The starting design is an antibody Fv set against a DUF5348 domain-containing protein from Ferroacidibacillus organovorans, with loops from both of its chains resting on the target.

Target sequence: MTMYYCDHMDRWCVDTGDTPYWLSCGEGFELCVGKLNLPCRIEFAKGWYIIVNDVALALMEHRRYLITLN

Starting Fv: VH: EVQLLESGGGVVQPGGSLRLSCAASGFTIGSVYMNWVRQAPGRGLEWVSAITSRRGNTYYADSVKGRFTISRDNSKNTLYLQMNSLRAEDTAVYYCAKFVVGPPNSYYPDDSDYWGQGTLVTVSS VL: DIVMTQSPLSLPVTPGEPASISCRSSQSDENSFVVPEVDWYLQKPGQSPQLLIYLTSNRASGVPDRFSGSGSGTDFTLKISRVEAEDVGVYYCMQPDDNSYTFGQGTRLEIK

Predicted starting complex, target first:
């Protein structure tokens, strides 16, 4: 699955192929990086970012990210 | 009907300054990720700068960092590029552009790009 | 930084014949936070670029069926099933980078 930024909602949306799934602040999922699935959570503080292995990474609104929900 | 119209190009000496404008109509410029892209004569496209939709964060190509400043005035629906310390290699047609970001079946579909006609900047001694 | 490499750089084609343009991304595994997708643009002589294909395979509004895009990972292809005279110009692939975009160097399509 992929997540993308929605300007209208100021939220990150997961493309499930059906209904939109809106990510909530503090929600956990896995970020797909090459062959790896890395546990992360999404957060908001003056902008959207994720925490991966205790490192904060800003989310860029022009990009899509490959993820797995569970 | 969407339009982007660049202006402010011209001939300037090395070390000089210019301010480019991009007037938008048919959409709200502060609602999208906006870009400047340039094309040197006979060369390919090069991304220059962007400003984010809501928070107005700005980003720059390494070749222009510290010399160029992107900004916008939402009340005039206009994007700007302030270019200082211009160099010969900055000679190009400058386009303002909005790219497609979301998927085709997104909740708020974003299925159209927009480009202006471009404005020529010539840096020559 | 991503480098987008197009091949060929010059593409002479007889009208009515197919054409194929490839684009390879230098994107690494560490840089794969980004979904590996490209957009394709055509710049006709004397005009601004115009979108043909977005997110690898989606035709933009008004783009004829003869244009198609495909690819995954680092390798992407634009195909024109039957080249027409109006298809002359320079074709660019583009991919989002960290906080920017990167274009390929361009493929000049010409009629023989």
């Amino acid at each position: 699955m992929t997540m993308y930024y929605c300007d209208h909602m100021d939220r990150w949306c997961v493309d499930t192929g059906d209904t939109p799934y809106w990510l909530s602040c503090g929600e956990g999922f896995e970020l797909c990086v090459g062959k790896l699935n890395l546990p992360c959570r999404i957060e908001f503080a003056k902008g959207w970012y994720i925490i991966v292995n205790d490192v904060a990474l800003a989310l860029m609104e022009h990009r899509r990210y490959l993820i797995t929900l569970n | 009907e969407v339009q982007l119209l660049e202006s402010g190009g011209g001939v300037v000496q090395p070390g000089g300054s210019l301010r480019l404008s991009c007037a938008a109509s048919g959409f709200t410029i502060g609602s999208v990720y906006m870009n400047w892209v340039r094309q040197a004569p006979g060369r390919g496209l090069e991304w220059v700068s962007a400003i984010t939709s809501r928070r107005g964060n700005t980003y720059y190509a390494d070749s222009v960092k510290g010399r160029f400043t992107i900004s916008r005035d939402n009340s005039k629906n206009t994007l700007y590029l302030q270019m200082n310390s211009l160099r010969a290699e900055d000679t190009a047609v400058y386009y303002c552009a909005k790219f497609v970001v979301g998927p085709p079946n997104s909740y708020y579909p974003d299925d159209s790009d927009y480009w202006g006609q471009g404005t020529l900047v010539t840096v020559s001694s | 930084d991503i480098v987008m490499t197009q091949s060929p750089l010059s593409l002479p084609v007889t009208p009515g014949e197919p054409a194929s343009i490839s684009c390879r991304s230098s994107q690494s595994d560490e840089n794969s936070f980004v979904v590996p997708e490209v957009d394709w643009y055509l710049q006709k002589p004397g005009q601004s670029p115009q979108l043909l294909i977005y997110l690898t395979s989606n035709r933009a509004s008004g783009v004829p069926d003869r244009f198609s895009g495909s690819g995954s990972g680092t390798d992407f292809t634009l195909k024109i099933s039957r080249v027409e005279a109006e298809d002359v110009g320079v074709y660019y692939c583009m991919q989002p980078d960290d906080n920017s975009y990167t274009f390929g160097q361009g493929t000049r399509l010409e009629i023989k």

H: and L: mark the heavy and light chains, each numbered sequentially, and residues without a prefix belong to the target. Both chains meet the target loop running from Met60 to Arg64. CDR-H2 also reaches the loop from Asp7 to Asp10, CDR-H3 lies over Tyr4, Pro20 and Trp22, and CDR-L1 covers Leu31, Val33 and Tyr65. All structures here are models, and every verdict on binding is a prediction drawn from them, not a measurement. Each mutant is compared with the parent, meaning the best design up to that point.

The first mutant has glycine in place of L:Asp98, a CDR-L3 residue that forms a salt bridge with Arg63. It outperforms the starting design in silico and becomes the parent. The glycine backbone hydrogen bonds to His62, replacing the bonds from L:Asp97 and L:Ser100, and L:Pro96 settles against Arg63. The loop may gain more from rearranging than it loses with the salt bridge.

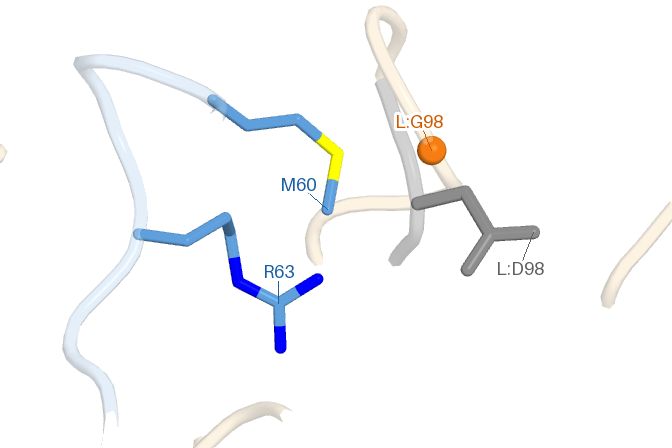
Glycine in place of L:Asp98 near Met60 and Arg63, with the old side chain gray, the new residue orange and target residues blue. The close-ups each come from a single predicted structure, whose polar contacts are dashed; the text goes by what most predictions agree on, which may be fewer bonds.

Next is leucine in place of H:Ser53 in CDR-H2, where the serine hydrogen bonds to Glu61 through both backbone and side chain. Predicted binding is much weaker, and the model cannot place the complex with confidence. There are no reliable contacts to read, but leucine is bulkier and has no hydroxyl to offer the carboxylate.

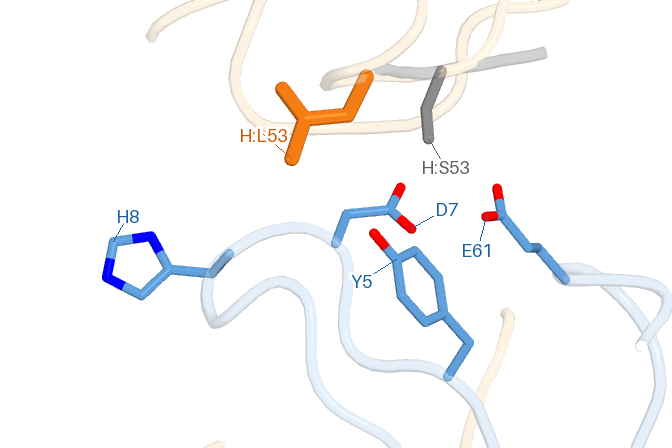
Leucine in place of H:Ser53, shown with Tyr5, Asp7, His8 and Glu61.

In CDR-H3, H:Val101 rests against His62, and the edit is leucine in place of that valine. The calculation disfavors it. Leucine still touches His62, while a backbone hydrogen bond from H:Tyr107 to Tyr4 disappears. The longer side chain may nudge the loop, though that bond comes and goes in other models and is a weak explanation.

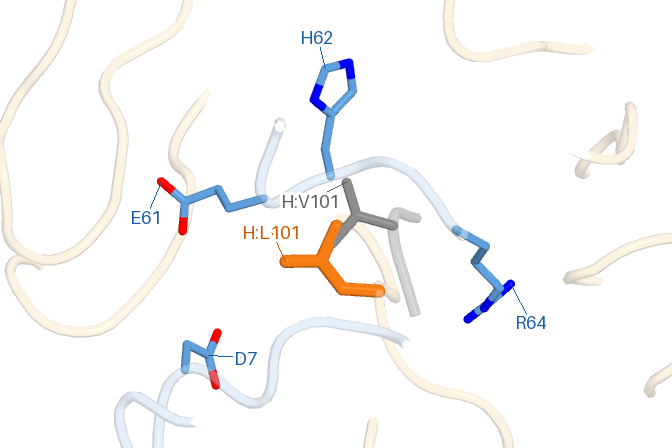
Leucine in place of H:Val101, with Asp7, Glu61, His62 and Arg64.

Tryptophan in place of L:Phe33 enlarges a CDR-L1 ring that lies on Leu31, Val33, Leu57 and Tyr65. Predicted binding is about the same, so phenylalanine stays. Tryptophan covers the same residues, suggesting that this hydrophobic patch has room for a larger ring but nothing more to give it.

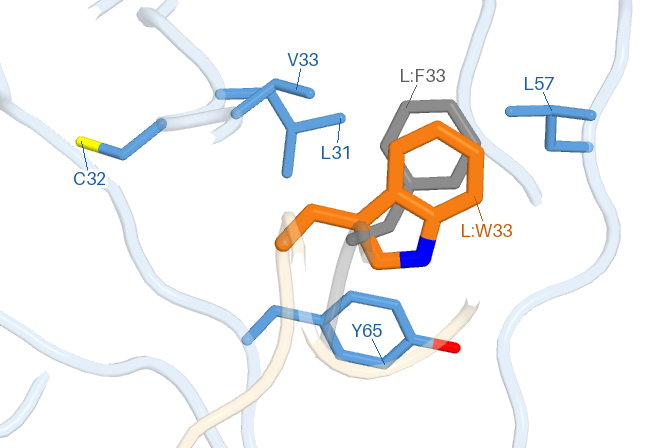
Tryptophan in place of L:Phe33, with Leu31, Cys32, Val33, Leu57 and Tyr65.

Glutamate in place of H:Tyr108 changes a CDR-H3 residue that contacts Cys6, His8 and Met9. The calculation has no real preference, and the parent stands. Glutamate hydrogen bonds to His8 and to the backbone of Asp7 and His8, but it also brings its negative charge close to Asp7, and H:Arg54 loses its bond to the His8 backbone. Gains and costs plausibly cancel.

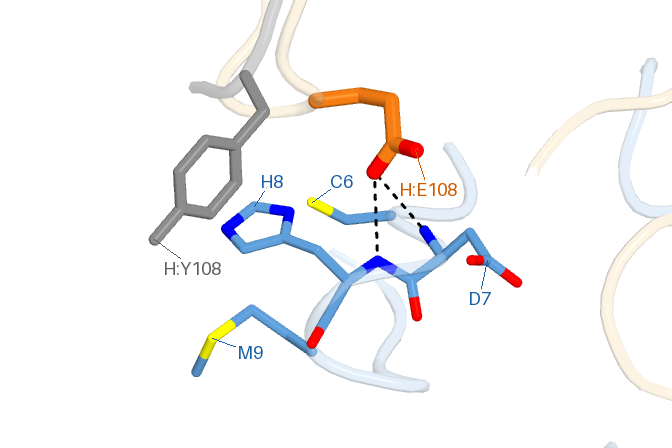
Glutamate in place of H:Tyr108, beside Cys6, Asp7, His8 and Met9.

The following mutant combines leucine in place of L:Val34 with arginine in place of L:Pro96. In the parent, the valine touches Arg63 and Tyr65, and the proline touches Arg63. The pair is predicted to bind better, and both edits are carried forward. Leucine extends its packing to Met60, while arginine lies against His62 and Arg63 and hydrogen bonds to the His62 backbone. Hydrogen bonds also form from L:Ser32 to Gly34, L:Phe33 to Leu66 and L:Ser100 to His62. The light chain seems to sit more snugly, but this mutant alone cannot say which edit is responsible.

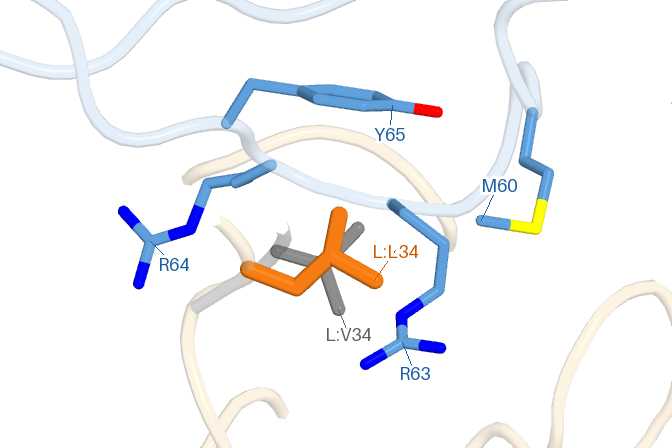
Leucine in place of L:Val34, with Met60, Arg63, Arg64 and Tyr65.

Glutamine in place of L:Leu55 alters a CDR-L2 residue that began against Arg64 but has no consistent target contact in the current parent. The mutant is favored by the calculation and becomes the parent. Glutamine only grazes Arg64, so the contacts do not explain the gain. A polar amide may simply be a better neighbor for that charge.

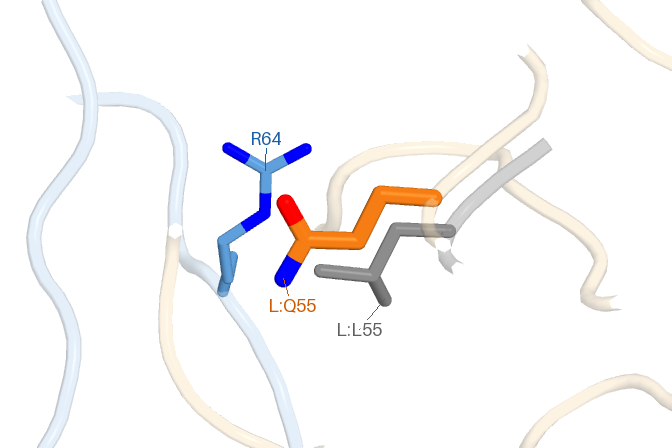
Glutamine in place of L:Leu55, near Arg64.

Back in CDR-H2, glycine in place of H:Arg55 removes a side chain that pairs with Asp10 and leans on Phe44. This underperforms badly in silico. Glycine makes no lasting contact, and H:Arg54 loses its bond to the His8 backbone. Arginine probably suits the site because it supplies both a positive charge and a long packing surface.

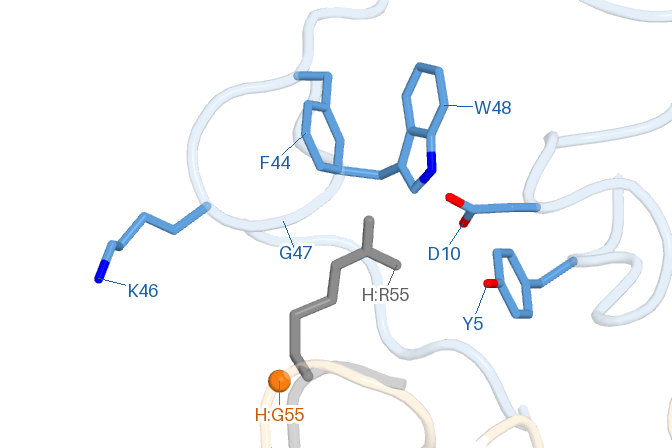
Glycine in place of H:Arg55, with Tyr5, Asp10, Phe44, Lys46, Gly47 and Trp48.

H:Tyr107 in CDR-H3 lies against Pro20 and Trp22. With aspartate in place of this tyrosine, predicted binding is essentially unchanged, and the edit is not kept. Aspartate hardly reaches either residue, but H:Tyr108 picks up contact with Trp22, which may make up for the missing ring.

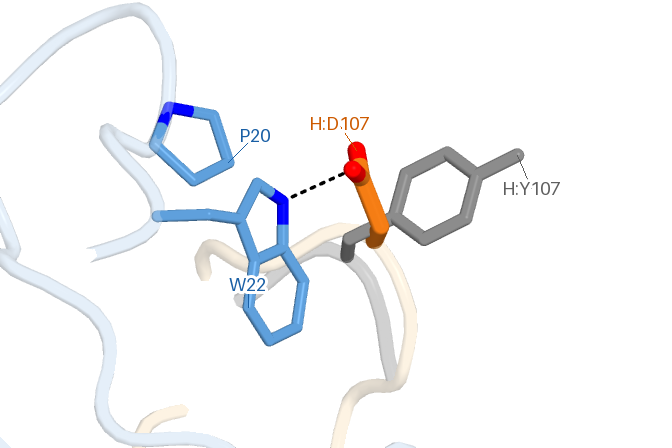
Aspartate in place of H:Tyr107, near Pro20 and Trp22.

Tyrosine in place of L:Asn99 changes a CDR-L3 residue that touches Met60. The mutant runs level with the parent in silico, so asparagine remains. Tyrosine touches the same methionine and finds no new partner, so its extra surface apparently goes unused.

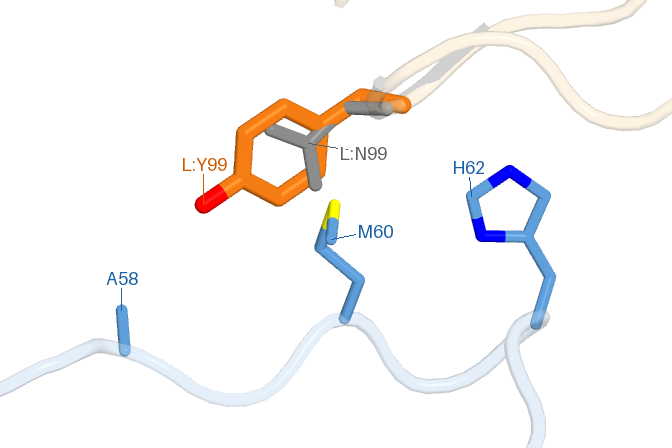
Tyrosine in place of L:Asn99, with Ala58, Met60 and His62.

Proline in place of L:Arg96 restores the original residue where arginine contacts His62 and Arg63 and bonds to the His62 backbone. It is predicted to bind about as well, and the parent keeps arginine. Proline touches only Arg63, while H:Pro103 meets Arg64 and H:Tyr107 bonds to Tyr4. Since arginine is dispensable here, L:Leu34 is the likelier source of the earlier joint gain.

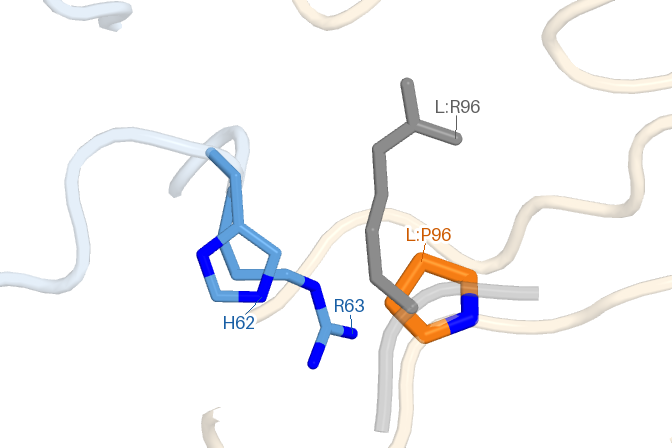
Proline in place of L:Arg96, beside His62 and Arg63.

Leucine in place of L:Arg96 changes that same contact with His62 and Arg63. This mutant is predicted to bind far worse. Leucine packs against both residues without the hydrogen bond, but proline lacks that bond too, so its loss is not a sufficient reason. The more telling change is in CDR-H2, where H:Thr52 and H:Ser53 let go of Glu61, the serine turns to Asp7, and H:Arg55 pairs with Glu61. Leucine may shift how the whole Fv sits.

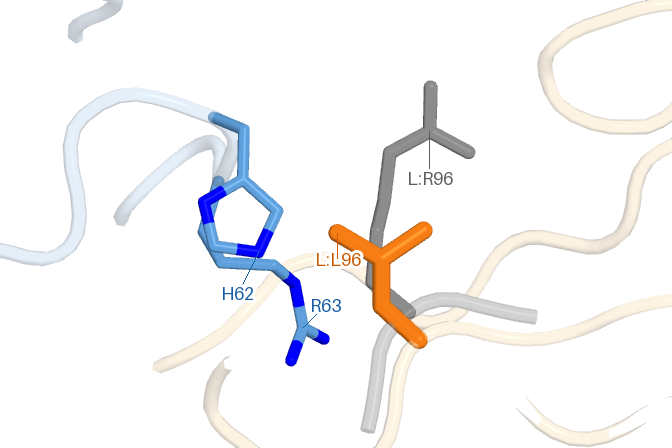
Leucine in place of L:Arg96, beside His62 and Arg63.

Phenylalanine in place of H:Ser53 returns to the serine that hydrogen bonds to Glu61. The mutant underperforms in silico. The ring finds Tyr5 and Asp7, but the serine's bonds are gone, and H:Tyr33 and H:Thr52 lose Glu61 as well. A new salt bridge from H:Arg55 to Glu61 does not make up the difference. Together with the leucine result, this suggests a site suited to a small polar residue.

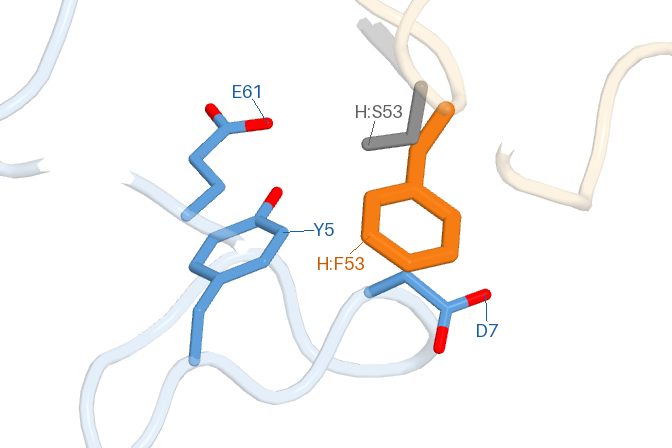
Phenylalanine in place of H:Ser53, with Tyr5, Asp7 and Glu61.

Serine in place of H:Pro103 edits a CDR-H3 residue resting on Tyr4. Predicted binding shows no clear change, and proline is retained. Serine keeps the Tyr4 contact and hydrogen bonds to Asp15, which H:Asn105 now touches too. The new bond may do little more than replace bonds to water, or offset the loss of proline's rigidity.

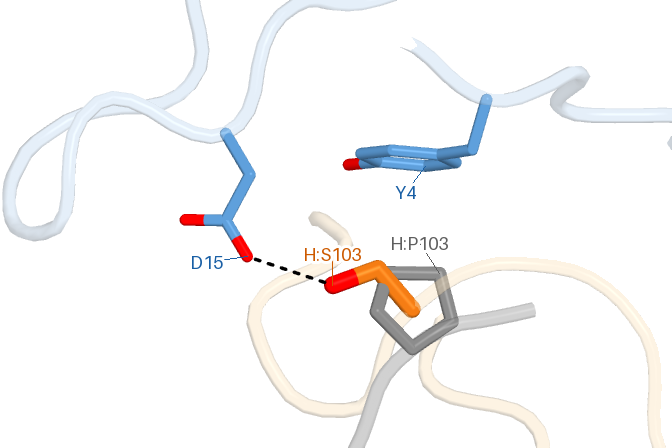
Serine in place of H:Pro103, with Tyr4 and Asp15.

Another mutant joins serine in place of H:Pro103 with tyrosine in place of L:Asn99, whose parent residues touch Tyr4 and Met60 respectively. The calculation rates it on a par with the parent, and neither edit is adopted. Serine again bonds to Asp15, tyrosine again lies on Met60, and H:Arg55 picks up Gly47. The two neutral edits show no sign of helping each other.

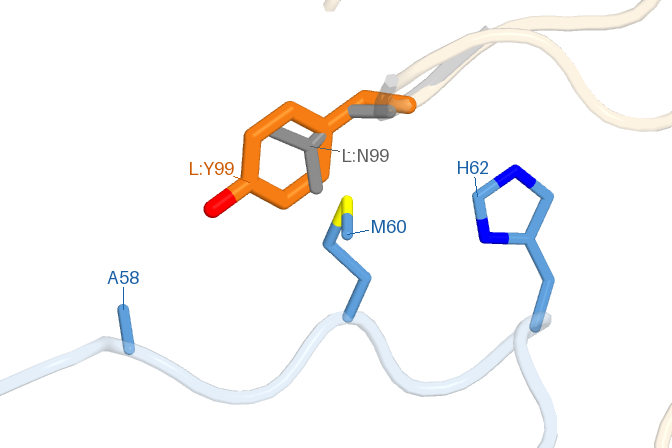
Tyrosine in place of L:Asn99 in the double mutant, with Ala58, Met60 and His62.

Glutamate in place of H:Arg55 reverses the charge of the residue that pairs with Asp10 and touches Phe44. Predicted binding is weaker. Glutamate moves to Lys46 and hydrogen bonds to the Gly47 backbone. Meanwhile, H:Arg54 gives up the His8 backbone, bonds to Tyr5 and takes over the Asp10 salt bridge. That partial rescue may be why the penalty is smaller than with glycine.

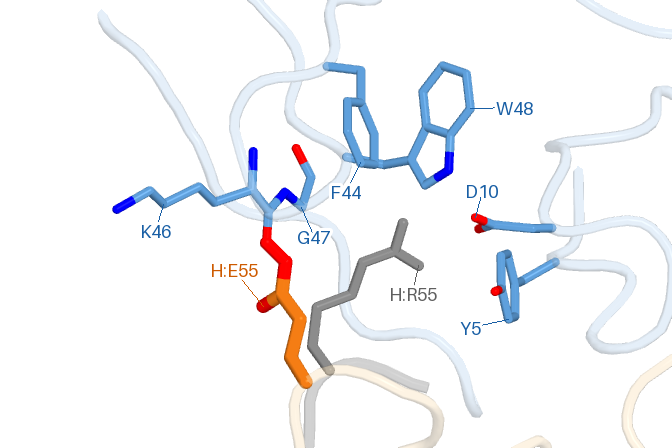
Glutamate in place of H:Arg55, with Tyr5, Asp10, Phe44, Lys46, Gly47 and Trp48.

Serine in place of L:Gly98 adds a side chain where the parent's backbone now hydrogen bonds to His62 and Arg63. The result is a tie in silico, so glycine stays. Serine keeps the bond to His62, and the L:Arg96 backbone takes up the one to Arg63. The earlier gain therefore may owe more to removing aspartate than to anything unique about glycine.

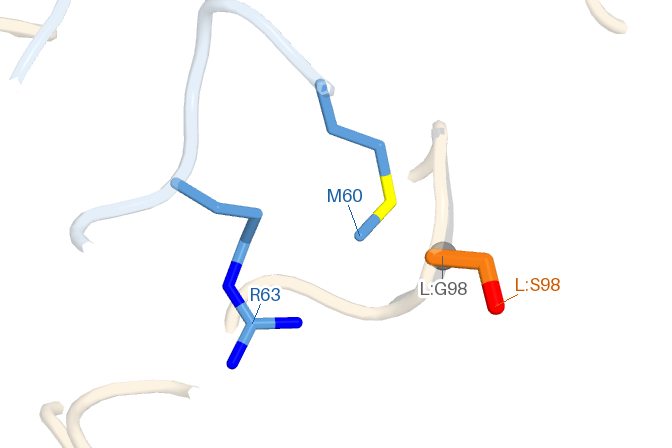
Serine in place of L:Gly98, near Met60 and Arg63.

Glutamine in place of L:Glu37 neutralizes a CDR-L1 residue that forms a salt bridge with Arg64. It is strongly disfavored by the calculation, which finds no trustworthy arrangement for the complex. Glutamine has nearly the same shape as glutamate, so the lost charge is the likely cause.

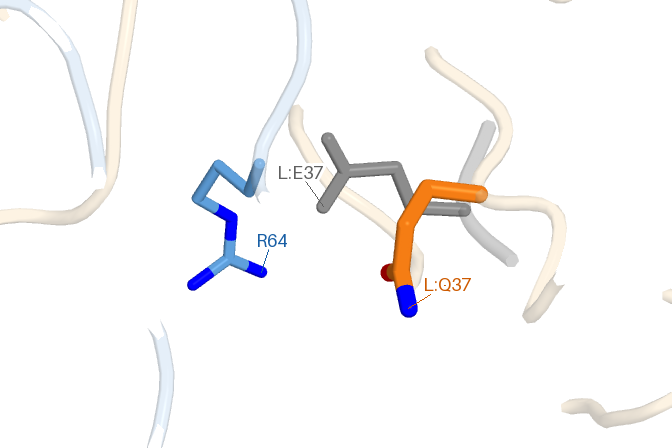
Glutamine in place of L:Glu37, laid onto the parent's pose beside Arg64.

The best design overall carries glycine in place of L:Asp98, leucine in place of L:Val34, arginine in place of L:Pro96 and glutamine in place of L:Leu55, with the heavy chain unchanged. It is predicted to bind far better than the start, and its interface is modeled with confidence.

Final Fv: VH: EVQLLESGGGVVQPGGSLRLSCAASGFTIGSVYMNWVRQAPGRGLEWVSAITSRRGNTYYADSVKGRFTISRDNSKNTLYLQMNSLRAEDTAVYYCAKFVVGPPNSYYPDDSDYWGQGTLVTVSS VL: DIVMTQSPLSLPVTPGEPASISCRSSQSDENSFLVPEVDWYLQKPGQSPQLLIYQTSNRASGVPDRFSGSGSGTDFTLKISRVEAEDVGVYYCMQRDGNSYTFGQGTRLEIK

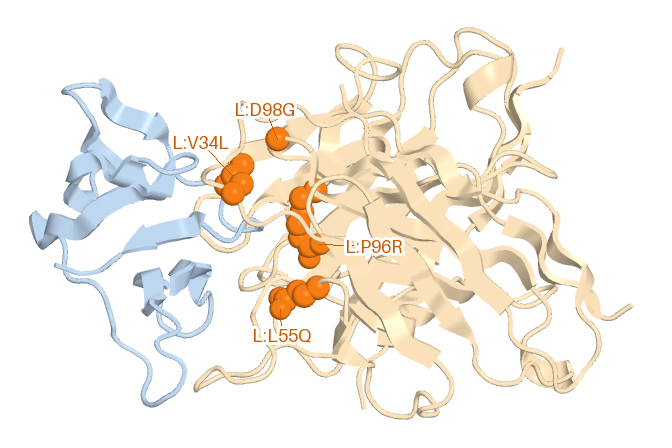
The whole final complex, with the target pale blue, the binder pale orange and the side chains that differ from the start as orange spheres.

For this target, the predictions favor a binder that grips the Met60 to Arg64 loop from both chains and matches the charges in and around it. The positions that seem to carry the interface are L:Glu37, an acid facing Arg64; H:Ser53, a small hydrogen bond donor facing Glu61; and H:Arg55, a long positive side chain reaching Asp10 and Phe44.

Around these, the models favor leucine at L:34 against Met60 and Tyr65, glycine or serine at L:98 with its backbone bonded to His62, and glutamine at L:55. They accept either phenylalanine or tryptophan at L:33 and either arginine or proline at L:96. The edits tried at H:103, H:107, H:108 and L:99 make little predicted difference, even when they add hydrogen bonds. The calculation argues against bulky hydrophobic residues at H:53, leucine at H:101 or L:96, glycine or an acid at H:55, and removing the negative charge at L:37.